User: The target is a bacterial transposase IS200-like domain-containing protein.

Target sequence: MARAKRHYIPGQIWHITHRCHKREFLLKFAKDKRRWLQWLYEAKKRYGLVILNYTVTSNHIHLLVADDTDRKTIPNSIKLIAGRTGQEYNQRKNRKGAFWEDRLEKGVGPS

Starting minibinder: QEISGTKPTPESRRFYKRRLRRRGKSPSLVNAVLEKLRKLMERFVAAGASKGPWSFEPVTDAMLQ

This is the structural model for those sequences.
Amino acid sequence: MARAKRHYIPGQIWHITHRCHKREFLLKFAKDKRRWLQWLYEAKKRYGLVILNYTVTSNHIHLLVADDTDRKTIPNSIKLIAGRTGQEYNQRKNRKGAFWEDRLEKGVGPS
Amino acid sequence: QEISGTKPTPESRRFYKRRLRRRGKSPSLVNAVLEKLRKLMERFVAAGASKGPWSFEPVTDAMLQ
Repeated sequence: MARAKRHYIPGQIWHITHRCHKREFLLKFAKDKRRWLQWLYEAKKRYGLVILNYTVTSNHIHLLVADDTDRKTIPNSIKLIAGRTGQEYNQRKNRKGAFWEDRLEKGVGPS
Repeated sequence: QEISGTKPTPESRRFYKRRLRRRGKSPSLVNAVLEKLRKLMERFVAAGASKGPWSFEPVTDAMLQ
């Protein structure tokens, strides 16, 4: 049987990337990277994501994950990570945005 | 500064032991397989992320050879 030449991949392995558009450094601080990792491991806990490896920089991420469970595991995991890290960044950006607005133009009203 | 996983996770070791068994290979080869995946990730990182919000690429067995 020719099966010896075929690669067997139950639970497909995925290389997943995310790069911030508009050149924002969404993960600039170590706190932001740590929070991203915490949400990654929450996705593992919540959905059973099989994490093989990761790299997190200031403006992009690389994930290597196995598709070894329910087919919704990866989409749900990505929704959680992206939603929560974006929410936390927006909260911190609002504080930073108010700071930048003060330095750019004194007396400007609320954004 | 980037943050990378430097140690295999328990789930990654279990995944590769199962994969090796399915291929008729000894589970003692787990460390060699984990090293291949570490090097693969380095190649992916060196090639850079695609533009756009998210990219999903399947890893083929040819990439692991």

Every structure and outcome here is computed rather than measured. What does Y16L do to the binder in the first round?

Reply: Y16L is predicted to be highly advantageous and becomes the baseline. Leucine rests against target L52 from the binder's first helix, as tyrosine did. Binder E11 gains a salt bridge to target K44 and binder R19 reaches target I13, while binder T9, S12 and F15 each lose a contact. The smaller side chain may let the helix settle more favorably.

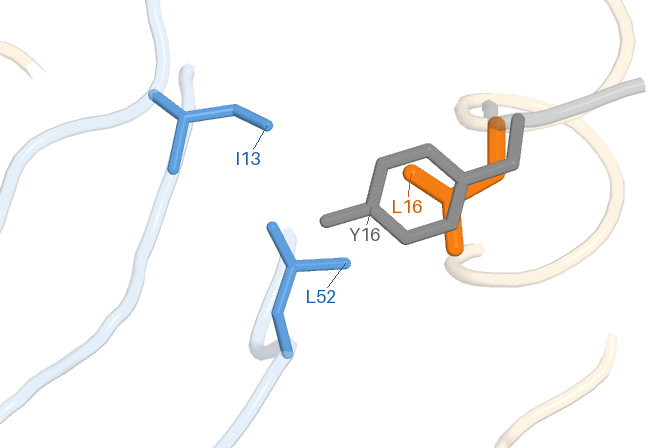
Y16L is shown near target I13 and L52, with the old side chain gray, the new one orange and target residues blue. Here and below, any dashes link polar atoms that lie close in one sampled model; the text goes by what most predictions agree on, which may be fewer bonds.

User: What about E2P?

Reply: It is predicted to be tolerated, leaving the baseline unchanged. In the opening loop, proline keeps glutamate's contact with target T57 but not T55, and binder Q1 loses a backbone hydrogen bond to target K33. New contacts from binder P53 and F56 may compensate.

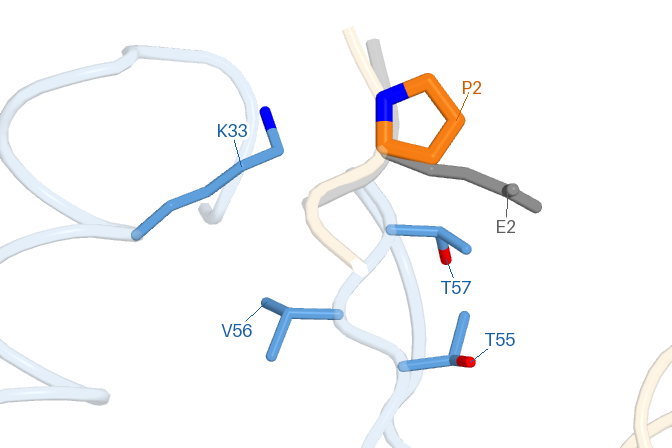
E2P is shown with target K33, T55 and T57.

User: How does I3L/A49K fare?

Reply: Predicted binding stays about the same, so neither change is kept. Leucine preserves the first strand's backbone bond to target V56 and its contact with K33, adding target L37. In the second helix, alanine only grazed target R19 and H60, and lysine finds no lasting partner.

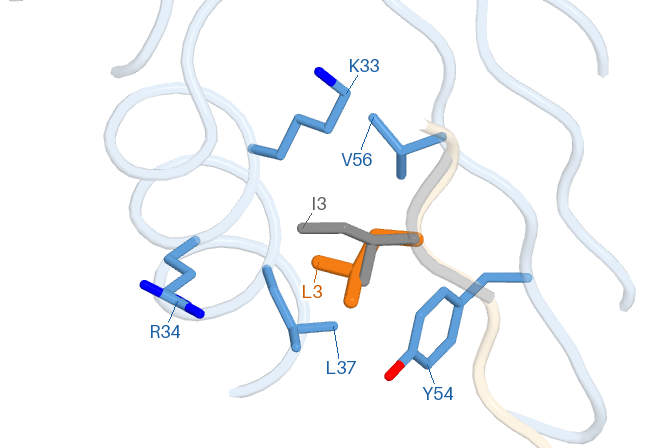
I3L is shown beside target K33, L37 and V56.

User: And G5Y/P53Q?

Reply: The pair is predicted to be tolerated, and the baseline stands. Tyrosine retains glycine's backbone bond to target Y54 and also leans against that residue. Glutamine loses the binder loop's backbone bond to target R19, so gain and loss may cancel.

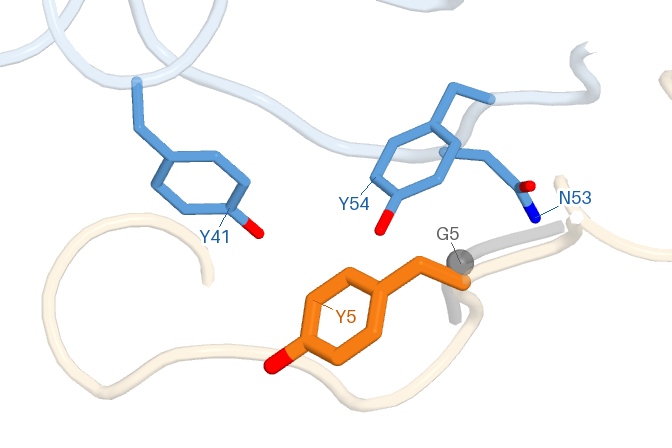
G5Y is shown with target Y41, N53 and Y54.

User: What happens with I3R?

Reply: This variant is predicted to bind about as tightly and is not adopted. Arginine gives up isoleucine's contact with target K33 but holds the backbone bond to target V56, suggesting that strand pairing matters more here than that packing.

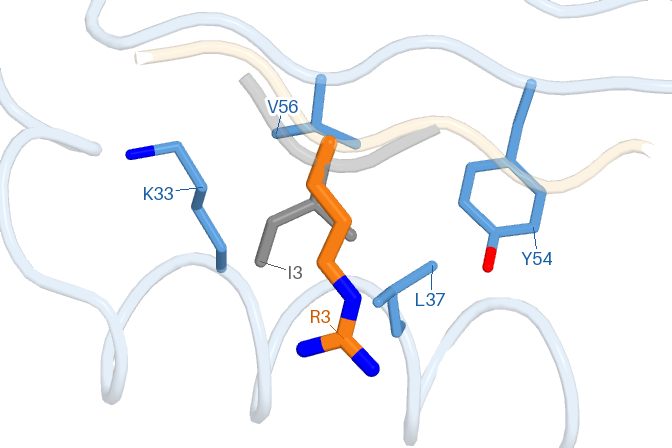
I3R is shown near target K33 and V56.

User: What does K7V/W54S do?

Reply: The design is predicted to bind more tightly, and both changes join Y16L in the baseline. Lysine had no stable partner, whereas valine nestles among target Y41, I51, L52 and Y54 and pairs with the L52 backbone. Binder G5 and T6 also gain hydrogen bonds to target N53.

In the loop before the second strand, serine trades tryptophan's packing against target I16 and I78 for hydrogen bonds to target D102 and the R19 backbone. Either the nonpolar fit or the polar bonds could help, but neither change is tested alone.

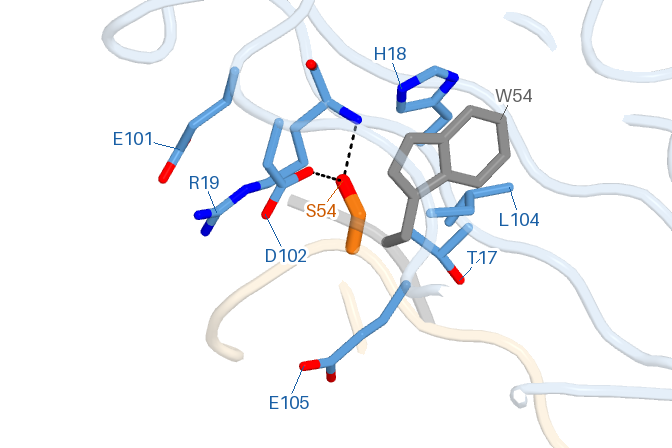
W54S is shown with target H18, R19 and D102.

User: How about E11G/L37K?

Reply: It is predicted to be severely damaging and is set aside. Glycine removes the salt bridge to target K44 and may loosen the first helix. Lysine, in the second helix, still touches target L52 and L64, but brings a charge to those nonpolar side chains, and binder F44 loses target L64. Either change could be responsible.

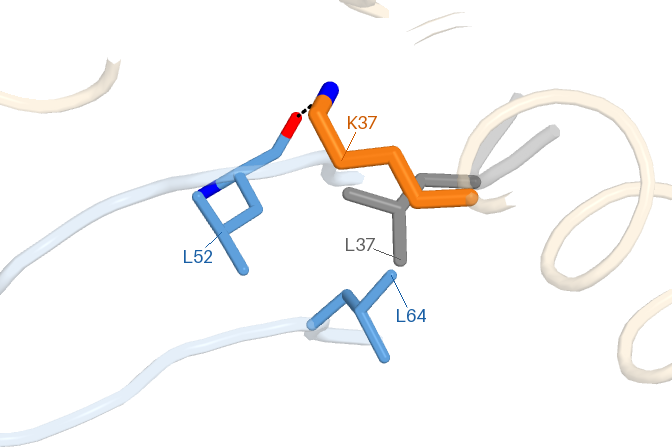
Binder L37K is shown against target L52 and L64.

User: What comes of G5F/F44A?

Reply: This variant is predicted to bind much more weakly, so the baseline holds. Phenylalanine at position 5 adds packing against target Y54 but loses the backbone bond to target N53. Binder F44 covered target H15 and L64, whereas alanine only skims H15 and H62. Uncovering that surface is a plausible cost, although binder E2, S4 and V7 lose contacts too.

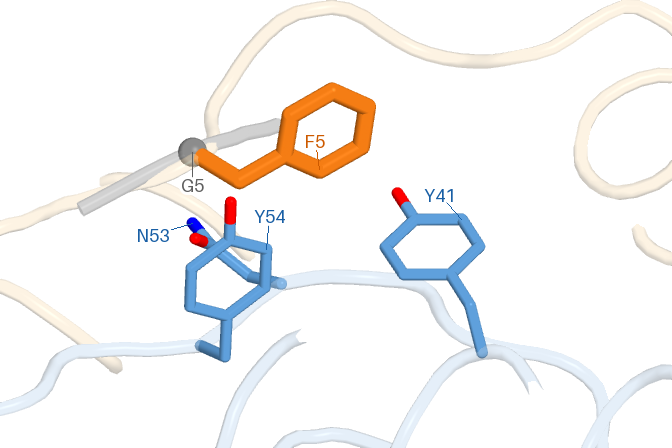
G5F is shown beside target Y41, N53 and Y54.

User: And I3W/G5T?

Reply: The pair is predicted to be damaging and is dropped. Tryptophan reaches more of the target, including A30, R34 and L37, and threonine lies against target Y54. However, binder positions 5 and 6 lose their bonds to target N53, and binder V7 no longer pairs with target L52. The added bulk may pull the strand out of place.

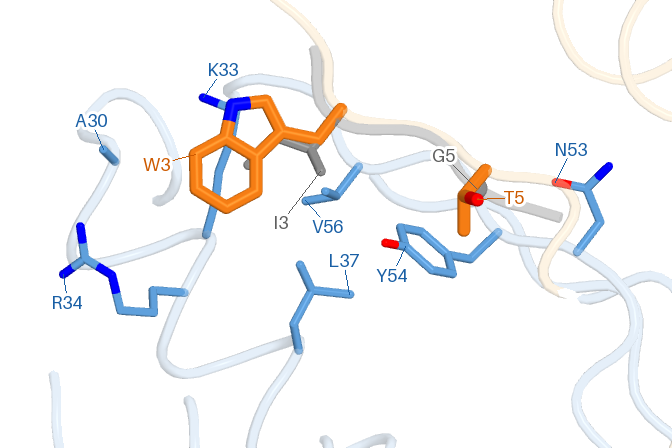
I3W/G5T is shown with target K33, R34, L37, N53 and Y54.

User: What is the effect of P53Y?

Reply: It is predicted to be neutral and is not carried forward. Proline only brushes target R19 and D102, and tyrosine is similarly loose near target T17 and R19, so this loop side chain appears to contribute little.

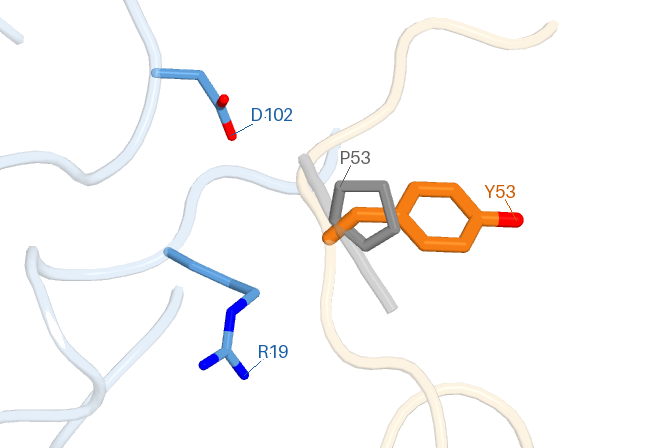
P53Y is shown near target R19 and D102.

User: What about M41E?

Reply: With this change alone, the design is predicted to bind far more weakly, so methionine stays. It extends from the second helix across target N53, Y54, T55, H62, L63 and L64, while glutamate makes only glancing contact. Binder G5 and T6 also lose their bonds to target N53. This site probably favors a flexible nonpolar chain over a charge that is costly to bury.

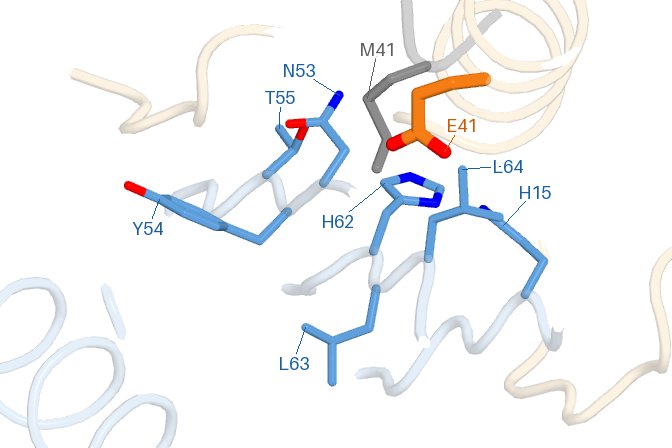
M41E is shown among target N53, Y54, T55, H62 and L64.

User: How does E11N/L37Q do?

Reply: It is predicted to be strongly damaging, and the baseline remains. Asparagine cannot keep the salt bridge to target K44. Glutamine still meets target L52 and L64, but binder F44 again loses target L64. As with E11G/L37K, the lost charge pair cannot be separated from the polar group placed against leucines.

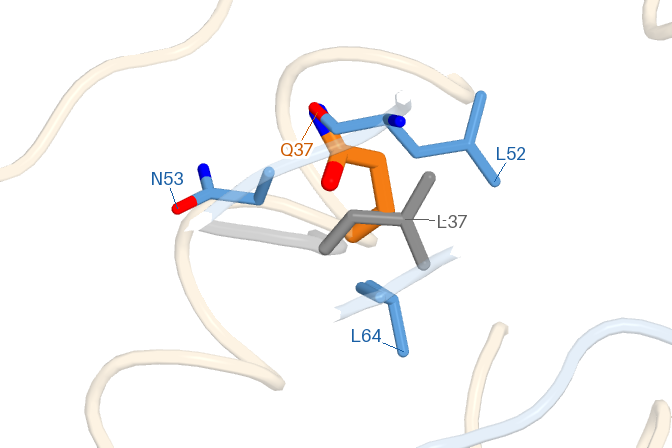
Binder L37Q is shown with target L52, N53 and L64.

User: And F15A?

Reply: Alanine is predicted to be tolerated, though it is not kept. Phenylalanine spreads from the first helix over target G11, I13, V50, L52 and A66, a patch that alanine hardly reaches. The contacts do not explain why this costs so little.

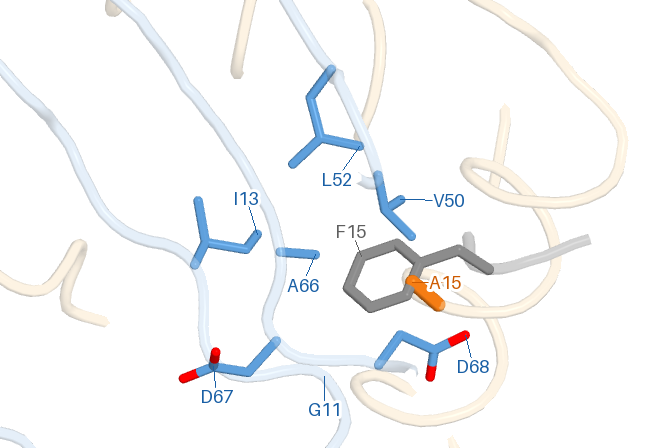
F15A is shown near target G11, I13, V50, L52 and A66.

User: What does F56Y do?

Reply: Predicted binding is essentially level, so phenylalanine stays. In the second strand, tyrosine holds on to target W14, I16 and I74, exchanging I78, V108 and G109 for L104. The shared aromatic ring probably preserves the main packing.

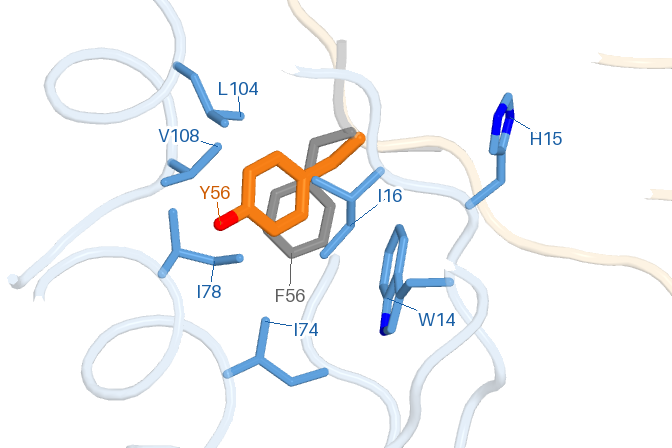
F56Y is shown with target W14, I16, I74 and L104.

User: How about S55Y?

Reply: This change is predicted to be tolerated without displacing the baseline. Tyrosine keeps serine's backbone bond to target T17 and adds packing there, while binder F56 loses target I74. The position seems to act mainly through its backbone.

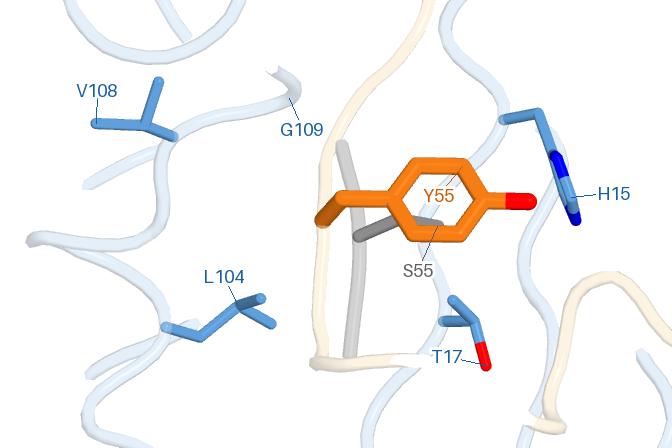
S55Y is shown beside target H15 and T17.

User: What happens with S54L/F56L?

Reply: The variant is predicted to bind about as tightly as the baseline, which stays. Leucine at 54 replaces serine's hydrogen bonds to target R19 and D102 with packing against I78. Leucine at 56 covers less than phenylalanine but retains target W14, I16 and I78. A restored backbone bond from binder P53 to target R19 may offset the losses.

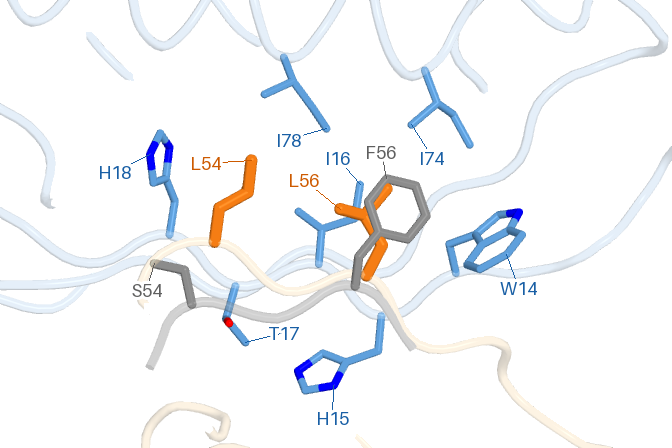
S54L/F56L is shown with target W14, I16, H18 and I78.

User: And M41Y/F44Q?

Reply: Together they are predicted to be very damaging, and neither is kept. Tyrosine takes over much of methionine's site and hydrogen-bonds to target T55, but binder S4 loses its own bond there. Glutamine keeps phenylalanine's contact with target H15 but not L64. Crowding at 41, reduced nonpolar cover at 44, or both could account for this.

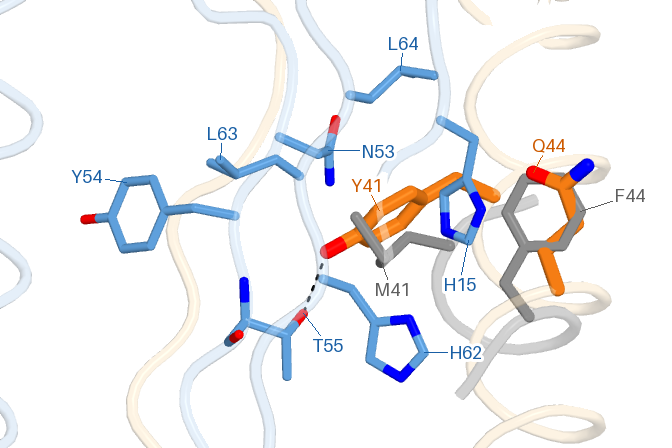
M41Y/F44Q is shown with target H15, T55, H62 and L64.

User: What does Q1D/L16R give?

Reply: It is predicted to bind much more weakly and is discarded. Aspartate turns a faint contact with target S58 into a hydrogen bond. Arginine, however, abandons leucine's contact with target L52, and binder F15 loses target G11 and I13. A charge unsettling the first helix is plausible, though this round does not isolate it.

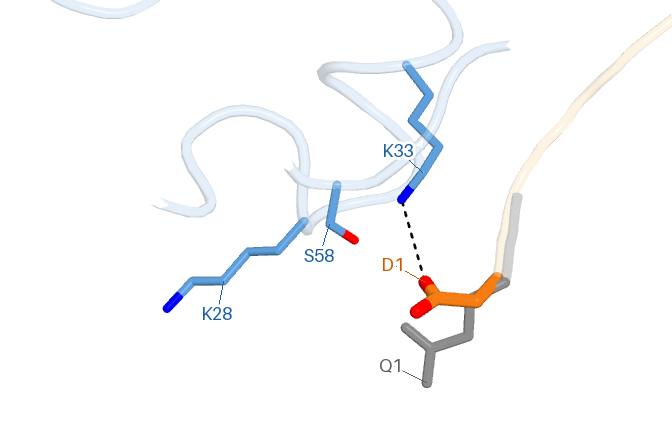
Q1D is shown near target K28, K33 and S58.

User: How does F15H fare?

Reply: Histidine is predicted to be tolerated, with the baseline unchanged. It retains target G11 and A66 but lets go of I13, V50 and L52. Together with F15A, this suggests that phenylalanine's broad contact is dispensable.

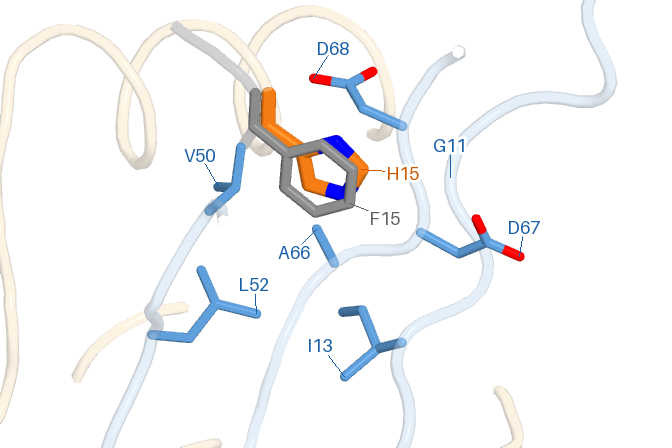
F15H is shown with target G11, I13, V50, L52 and A66.

User: Which design is best overall?

Reply: The baseline carrying K7V/Y16L/W54S, which is predicted to bind far more tightly than the start.

Its sequence is: QEISGTVPTPESRRFLKRRLRRRGKSPSLVNAVLEKLRKLMERFVAAGASKGPSSFEPVTDAMLQ

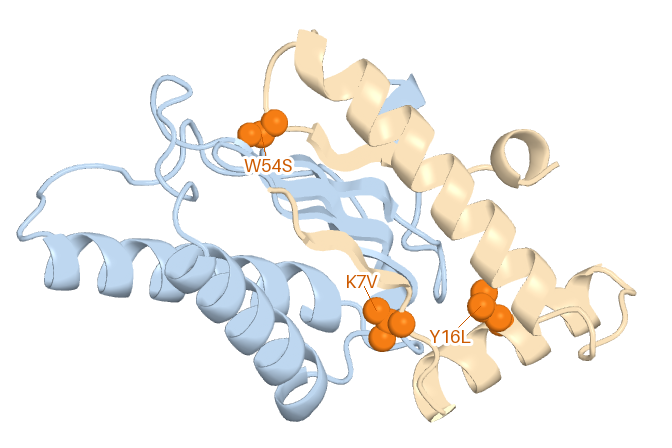
The final complex shows the target in pale blue and the binder in pale orange, with K7V/Y16L/W54S as orange spheres.

User: What does this target want from a binder?

Reply: The predictions favor nonpolar helix side chains over the target surface around L52, H62 and L64. The clearest cases, each tested alone, are binder M41 over glutamate and L16 over tyrosine. Paired changes also support keeping binder L37 and F44 against target L64, binder E11 opposite target K44, and binder V7 together with S54.

On either side, the models favor backbone pairing: binder I3, G5 and V7 with target V56, Y54 and L52, and binder S55, E57 and V59 with target T17, H15 and I13. Binder position 56 accepts phenylalanine, tyrosine or leucine against target W14 and I16, and binder positions 2, 15, 49, 53 and 55 tolerate the replacements tried.

The predictions argue against charge at binder positions 16, 37 and 41, a polar residue at 37, and a small or polar one at 44, although most of that evidence comes from pairs. They also discourage extra bulk on the first strand when it comes at the expense of backbone bonds.